Student: How does a small protein grip a surface where oily methionines and aromatic rings lie among charged side chains? That is the problem at this site on a nuclear transport factor 2 family protein from Propionibacteriales.

The target sequence, possibly one domain of the protein: MEAAVNKQAAINGYAAFSAMDPEAAMKDISDSILWVVGGNNLLTGEYVGKQAVGDLWMKIVEKGFKTTPREFIAEGDKVVVLCDTELDGELGQTADVLSYDAEGKLVRFDTFGDEAVLDRVFPI

The starting design, a 64-residue minibinder: DEEALLNFRLFAYRMLYFFLENDDDDDDDGESKRERKRYVKRLIEDAKRELREYLRERRRRRRR

Here is the predicted structure of the unmutated complex.
Amino acid sequence: MEAAVNKQAAINGYAAFSAMDPEAAMKDISDSILWVVGGNNLLTGEYVGKQAVGDLWMKIVEKGFKTTPREFIAEGDKVVVLCDTELDGELGQTADVLSYDAEGKLVRFDTFGDEAVLDRVFPI
Amino acid sequence: DEEALLNFRLFAYRMLYFFLENDDDDDDDGESKRERKRYVKRLIEDAKRELREYLRERRRRRRR
């Protein structure tokens, strides 16, 4: 969709997640969502579909995950979100890359910068 | 951290509710599904209440 529309969808999604409102957080997510987790940890891999993504979300929220977006940068079908994070009491920062389809639905989510924290909190 | 655990409980029940709404299996869509959703909705409301009570009690302790 247009960059401004994608940006607003991202803003709404992060706000809903922070409010512990997963239904609202899923509103603009595609049924075909691909959510990618990097690093070398128990969560590393690809999560396809809302069920898998919801399961992932529950695991990180169980460990106290919080993310505070500081800046949303939208261009084309992408939104980059610069975030301050907390996971298991450890503070960090991420760059999240959100890819949107022509219908304004999130079809891919990549996070960068959290690999070391994830490796420590979810060790193999 | 007790706040984190209370937030997780609320989030988990709301996720369960979301999955019940979007479950497309061939189970009975009638009264049984409505009963499960009603039960989970009660769990959500209880979890909200517990979180509110925790935050209120914490606020009282800080005023001392």

Tutor: It has to cover nonpolar surface without crowding it or stranding polar groups. All structures and binding outcomes here are computed estimates, and none has been measured.

Student: What happens with Phe8Ala, in the binder's first helix?

Tutor: The starting design has no reliable placement on the target, so Phe8 has no contacts to describe. With the mutation, predicted affinity rises. Ala8 rests against the target's Val61 and Glu62, suggesting that the ring kept the helix from coming close. This becomes the best design so far.

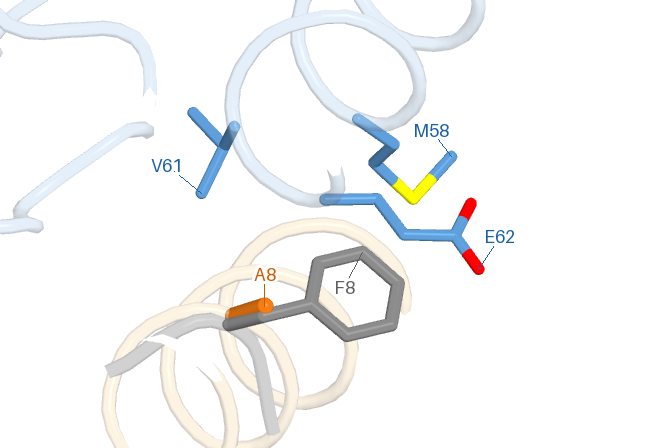
Phe8Ala near target Met58, Val61 and Glu62, with the old side chain gray, the new one orange and target residues blue. Throughout, dashed lines are the polar contacts of just the one model drawn; the discussion ignores those that don't recur across predictions.

Student: Further along that helix, Phe19 lies against the target's Lys50 and Gln51. What about Phe19Leu?

Tutor: The mutant is superior by the score and is carried forward. Leu19 packs against Gln51 and makes a backbone hydrogen bond with it, although the Lys50 contact goes and binder Phe11 leaves target Phe17. The smaller side chain may let the helix settle better.

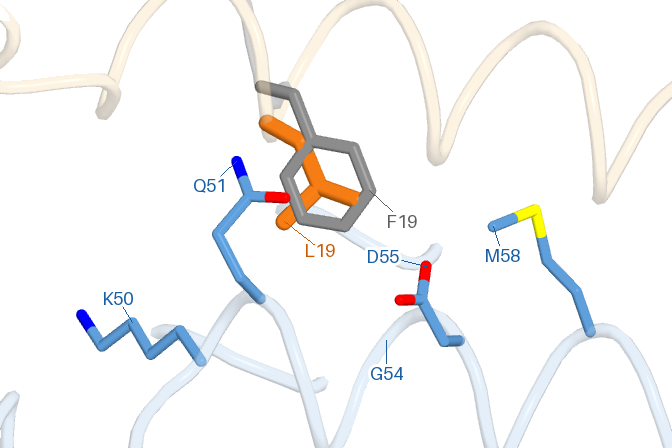
Phe19Leu with target Lys50, Gln51, Gly54, Asp55 and Met58.

Student: Binder Leu16 only grazes the target's Met58. How does Leu16Met fare?

Tutor: Predicted affinity falls, so leucine stays. Met16 makes the same faint contact, and the contacts don't explain the loss.

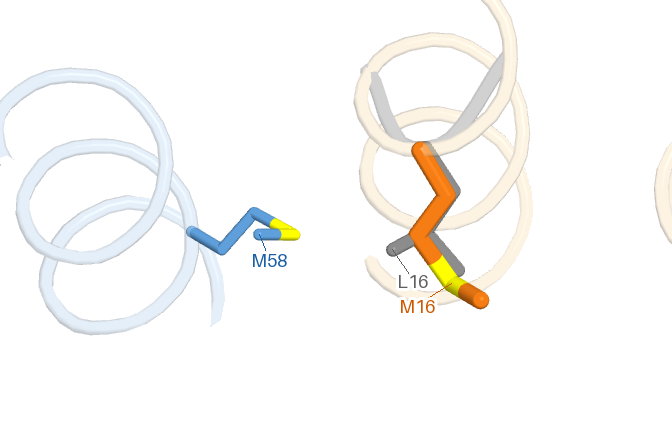
Leu16Met beside target Met58.

Student: In the best design so far, Ala8 just brushes target Val61. What does Ala8Leu do?

Tutor: It is far inferior by the score, and the binder no longer has a dependable position. Leucine probably needs more room than this spot offers.

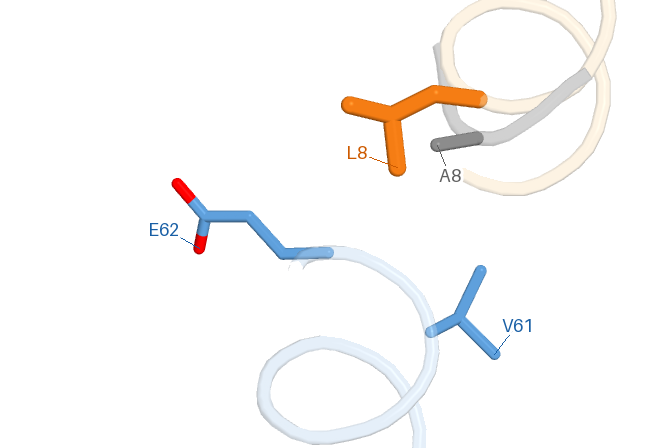
Ala8Leu with target Val61 and Glu62.

Student: And Ala8Met, at that same light contact with Val61?

Tutor: Predicted affinity falls sharply, again with no trustworthy pose. Methionine is flexible, yet it fails to dock convincingly, like leucine and phenylalanine. Size is the likely obstacle, and Ala8 remains.

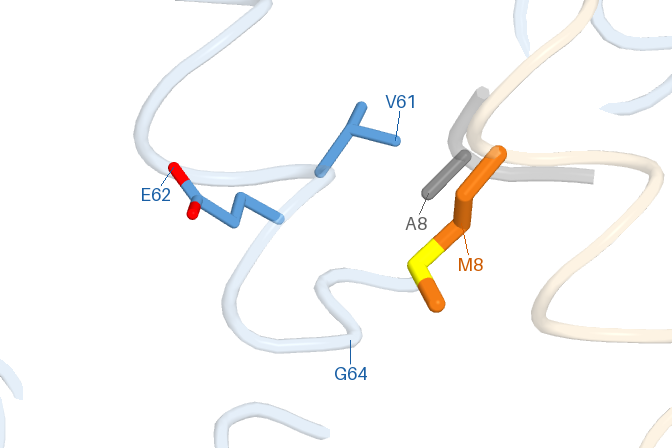
Ala8Met with target Val61, Glu62 and Gly64.

Student: Binder Leu19 has its packing and backbone hydrogen bond with target Gln51. What comes of Leu19Ile?

Tutor: A large fall in predicted affinity, with the binder's placement now uncertain. Isoleucine has leucine's atoms but branches at the beta carbon, next to the backbone. That may crowd the helix in a way neither leucine nor phenylalanine does.

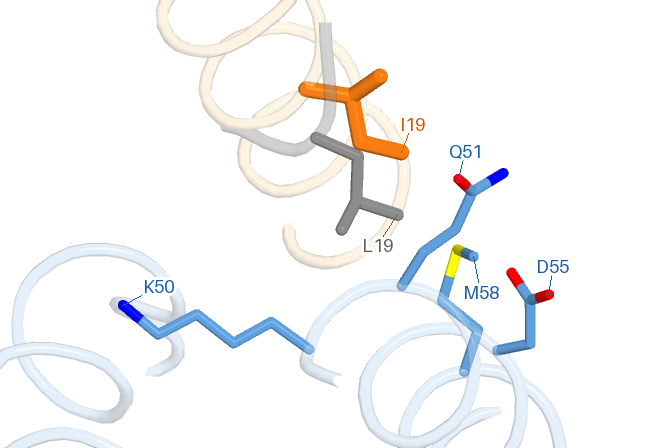
Leu19Ile with target Lys50, Gln51, Asp55 and Met58.

Student: Binder Glu21 sits near target Glu23, two negative charges together. What about Glu21Arg?

Tutor: That mutant is inferior by the score, so Glu21 stays. Arg21 does form a salt bridge with Glu23, which leaves the result unexplained by the contacts. In general, an exposed ion pair can gain little, because water already solvates both partners well.

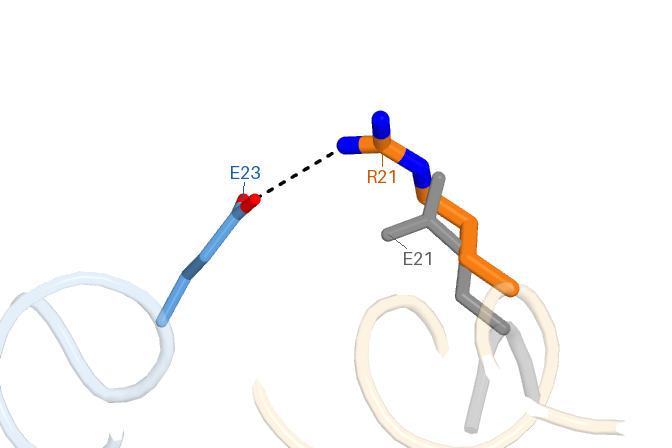
Glu21Arg beside target Glu23.

Student: Back at binder Leu16, with its marginal touch on target Met58, how does Leu16Arg do?

Tutor: Predicted affinity rises, making this the best design so far. Arg16 packs properly against Met58. Its long hydrocarbon stem may cover the methionine while its charged tip stays in water, a combination that leucine and methionine cannot offer.

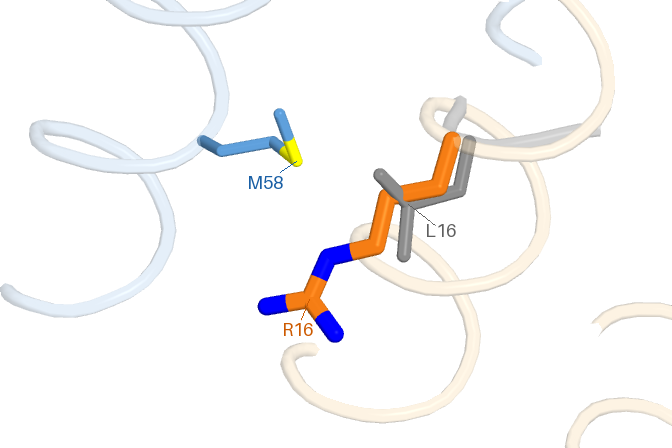
Leu16Arg beside target Met58.

Student: Binder Phe18 lies against the target's Glu23, Met26 and Lys50. What is the effect of Phe18Trp?

Tutor: By the score it is much inferior. Trp18 touches the same three residues, so the contacts alone give no reason. Perhaps the larger double ring fits awkwardly while reaching nothing new.

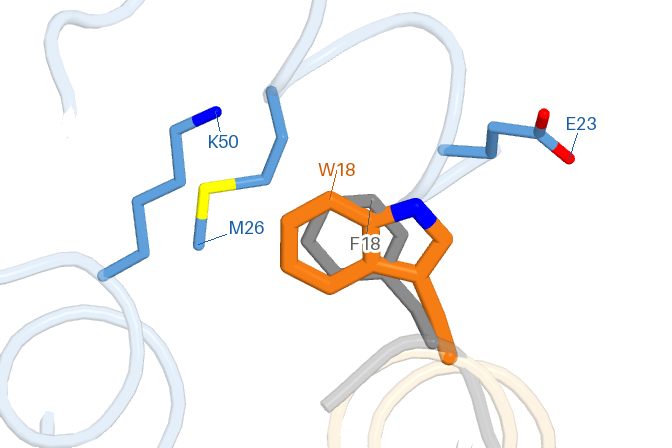
Phe18Trp with target Glu23, Met26 and Lys50.

Student: Binder Met15 nestles among the target's Pro22, Met26, Gly54, Trp57 and Met58. What about Met15Leu?

Tutor: Predicted affinity falls steeply. Leu15 keeps the other partners but loses Met26. Elsewhere, binder Phe11 trades target Met58 for Phe17, and binder Phe18 leaves target Lys50. Methionine's longer, unbranched chain seems to span this hollow better, so it stays.

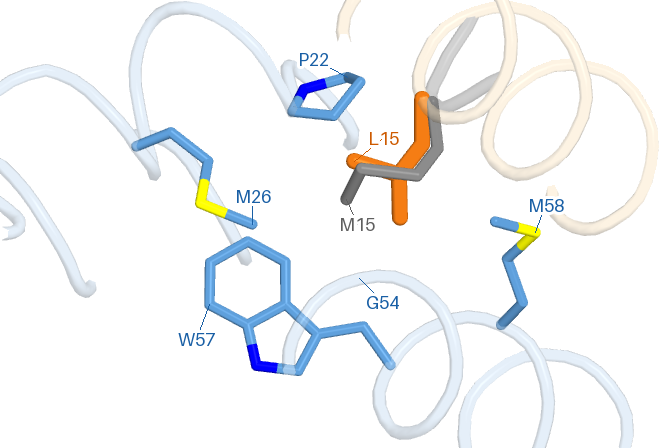
Met15Leu with target Pro22, Met26, Gly54, Trp57 and Met58.

Student: Binder Arg14 meets a target loop, hydrogen-bonding to the Met20 backbone, forming a salt bridge with Asp21 and packing against Asp21 and Pro22. How does Arg14Val fare?

Tutor: It is far inferior by the score. Val14 retains only Pro22, and new contacts from binder Asn7 to target Met20 and binder Phe11 to target Phe17 don't compensate. The lost polar bonds might matter, or valine's poor suitability for helices, but this mutant cannot separate the two.

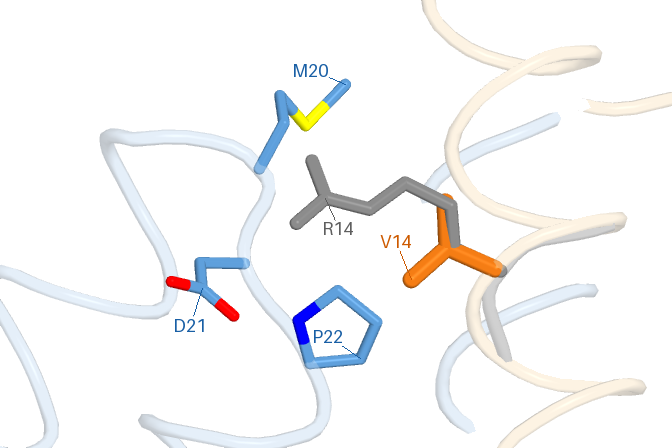
Arg14Val with target Met20, Asp21 and Pro22.

Student: Arg16 now rests on target Met58. What happens with Arg16Asp?

Tutor: Predicted affinity falls, and arginine is retained. Asp16 has no lasting contact with the target. It is probably too short and polar to cover Met58.

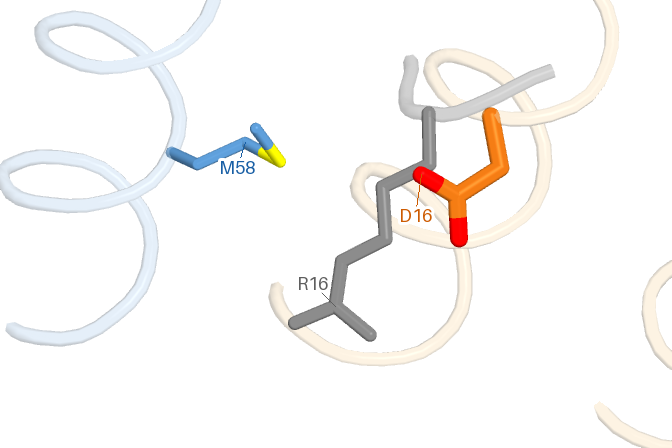
Arg16Asp beside target Met58.

Student: What about Phe18Arg, replacing the ring that meets target Glu23, Met26 and Lys50?

Tutor: There is a large fall in predicted affinity, and no convincing bound arrangement emerges. Arginine could in principle pair with Glu23, but it would also bring positive charge near Lys50. Taken with tryptophan, this suggests a spot suited to a nonpolar ring of modest size.

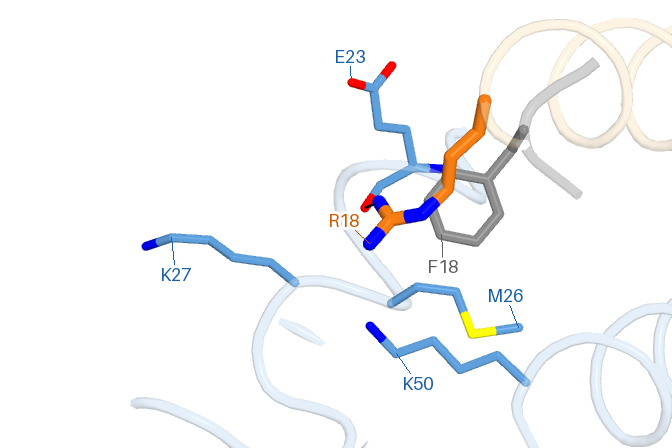
Phe18Arg with target Glu23, Met26, Lys27 and Lys50.

Student: Arg14 still has its links to target Met20, Asp21 and Pro22. What does Arg14Leu do?

Tutor: Predicted affinity is essentially unchanged, and Arg14 stays. Leu14 touches only Pro22, just as valine does, so the polar bonds appear dispensable. Leucine favors helices, as arginine does, which points to valine's beta branching as the likelier trouble.

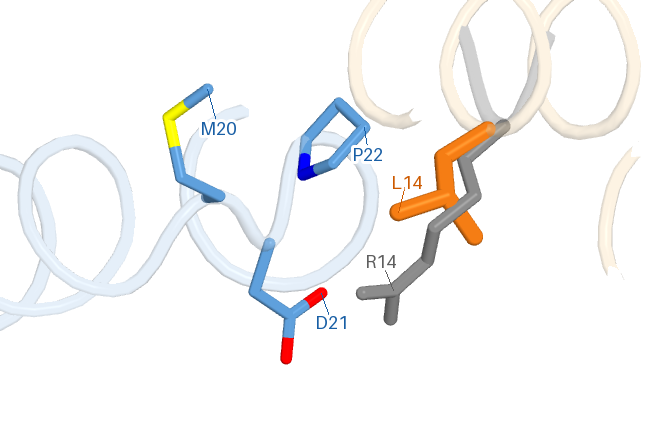
Arg14Leu with target Met20, Asp21 and Pro22.

Student: Binder Phe11 is surrounded by the target's Met20, Pro22, Trp57, Met58 and Val61. What about Phe11Tyr?

Tutor: The mutant is inferior by the score. Tyr11 keeps the same neighbors, so any explanation is tentative. Its hydroxyl may give up water in these oily surroundings without finding a hydrogen-bond partner.

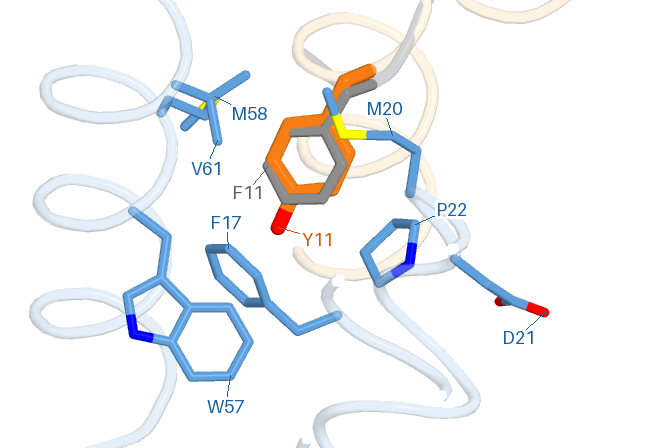
Phe11Tyr with target Phe17, Met20, Asp21, Pro22, Trp57, Met58 and Val61.

Student: Binder Ala12 touches target Met58. How does Ala12Ile turn out?

Tutor: Predicted affinity rises, and this is now the best design so far. Ile12 reaches Val61 and Glu62 as well as Met58. Binder Asn7 gains target Met20, binder Phe11 exchanges target Met58 for Phe17, and binder Phe18 loses target Lys50. Isoleucine probably fills space that alanine leaves empty, enough to outweigh any cost of beta branching.

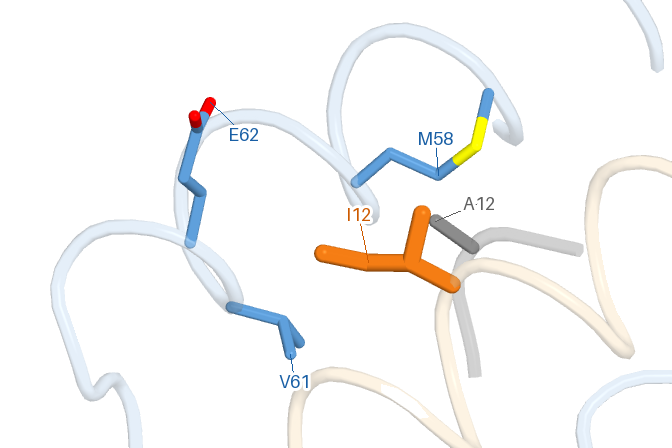
Ala12Ile with target Met58, Val61 and Glu62.

Student: With Ile12 in place, Arg14 keeps its contacts with target Met20, Asp21 and Pro22. What about Arg14Thr?

Tutor: It is inferior by the score, so arginine remains. Thr14 touches only Pro22, and binder Ile12 slips off target Val61. Threonine is beta-branched like valine, consistent with this position preferring residues that suit a helix.

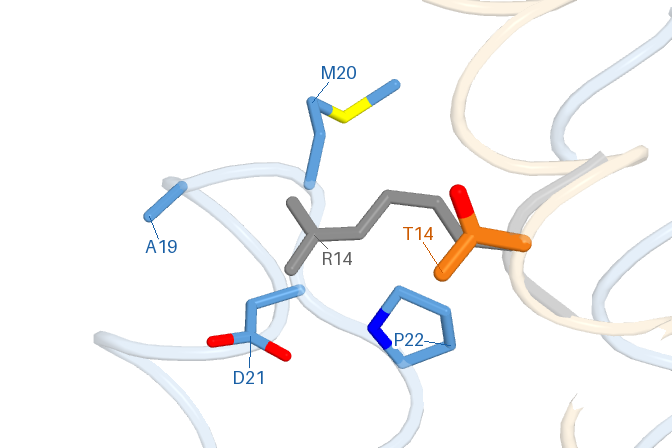
Arg14Thr with target Ala19, Met20, Asp21 and Pro22.

Student: Which design is best overall?

Tutor: The one carrying Phe8Ala + Ala12Ile + Leu16Arg + Phe19Leu. It is far superior to the start by the score, and its interface is predicted with confidence.

Its sequence is: DEEALLNARLFIYRMRYFLLENDDDDDDDGESKRERKRYVKRLIEDAKRELREYLRERRRRRRR

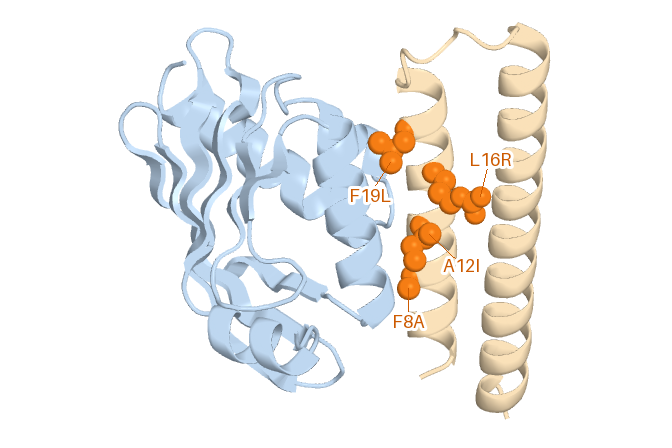
The final complex, with the target pale blue, the binder pale orange and side chains that differ from the start as orange spheres.

Student: So what does this target want from a binder?

Tutor: The predictions favor one helix with a closely fitted nonpolar face. At its center, binder Phe11 meets the target's Phe17, Met20, Pro22, Trp57 and Val61, while binder Met15 spans target Pro22, Met26, Gly54, Trp57 and Met58. Binder Phe18 covers target Glu23 and Met26.

Around that core, binder position 8 does best with tiny alanine, while position 12 has room for isoleucine against target Met58, Val61 and Glu62. Position 16 favors arginine lying on target Met58, and position 19 leucine beside target Gln51 and Gly54. Position 14, at the target loop, accepts helix-friendly arginine or leucine.

The predictions argue against bulk at binder position 8, a hydroxyl at 11, beta branching at 14 or 19, leucine at 15, methionine or aspartate at 16, and tryptophan or arginine at 18. They also give little reason to chase salt bridges, since adding one at 21 lowers predicted affinity and the one at 14 can be spared.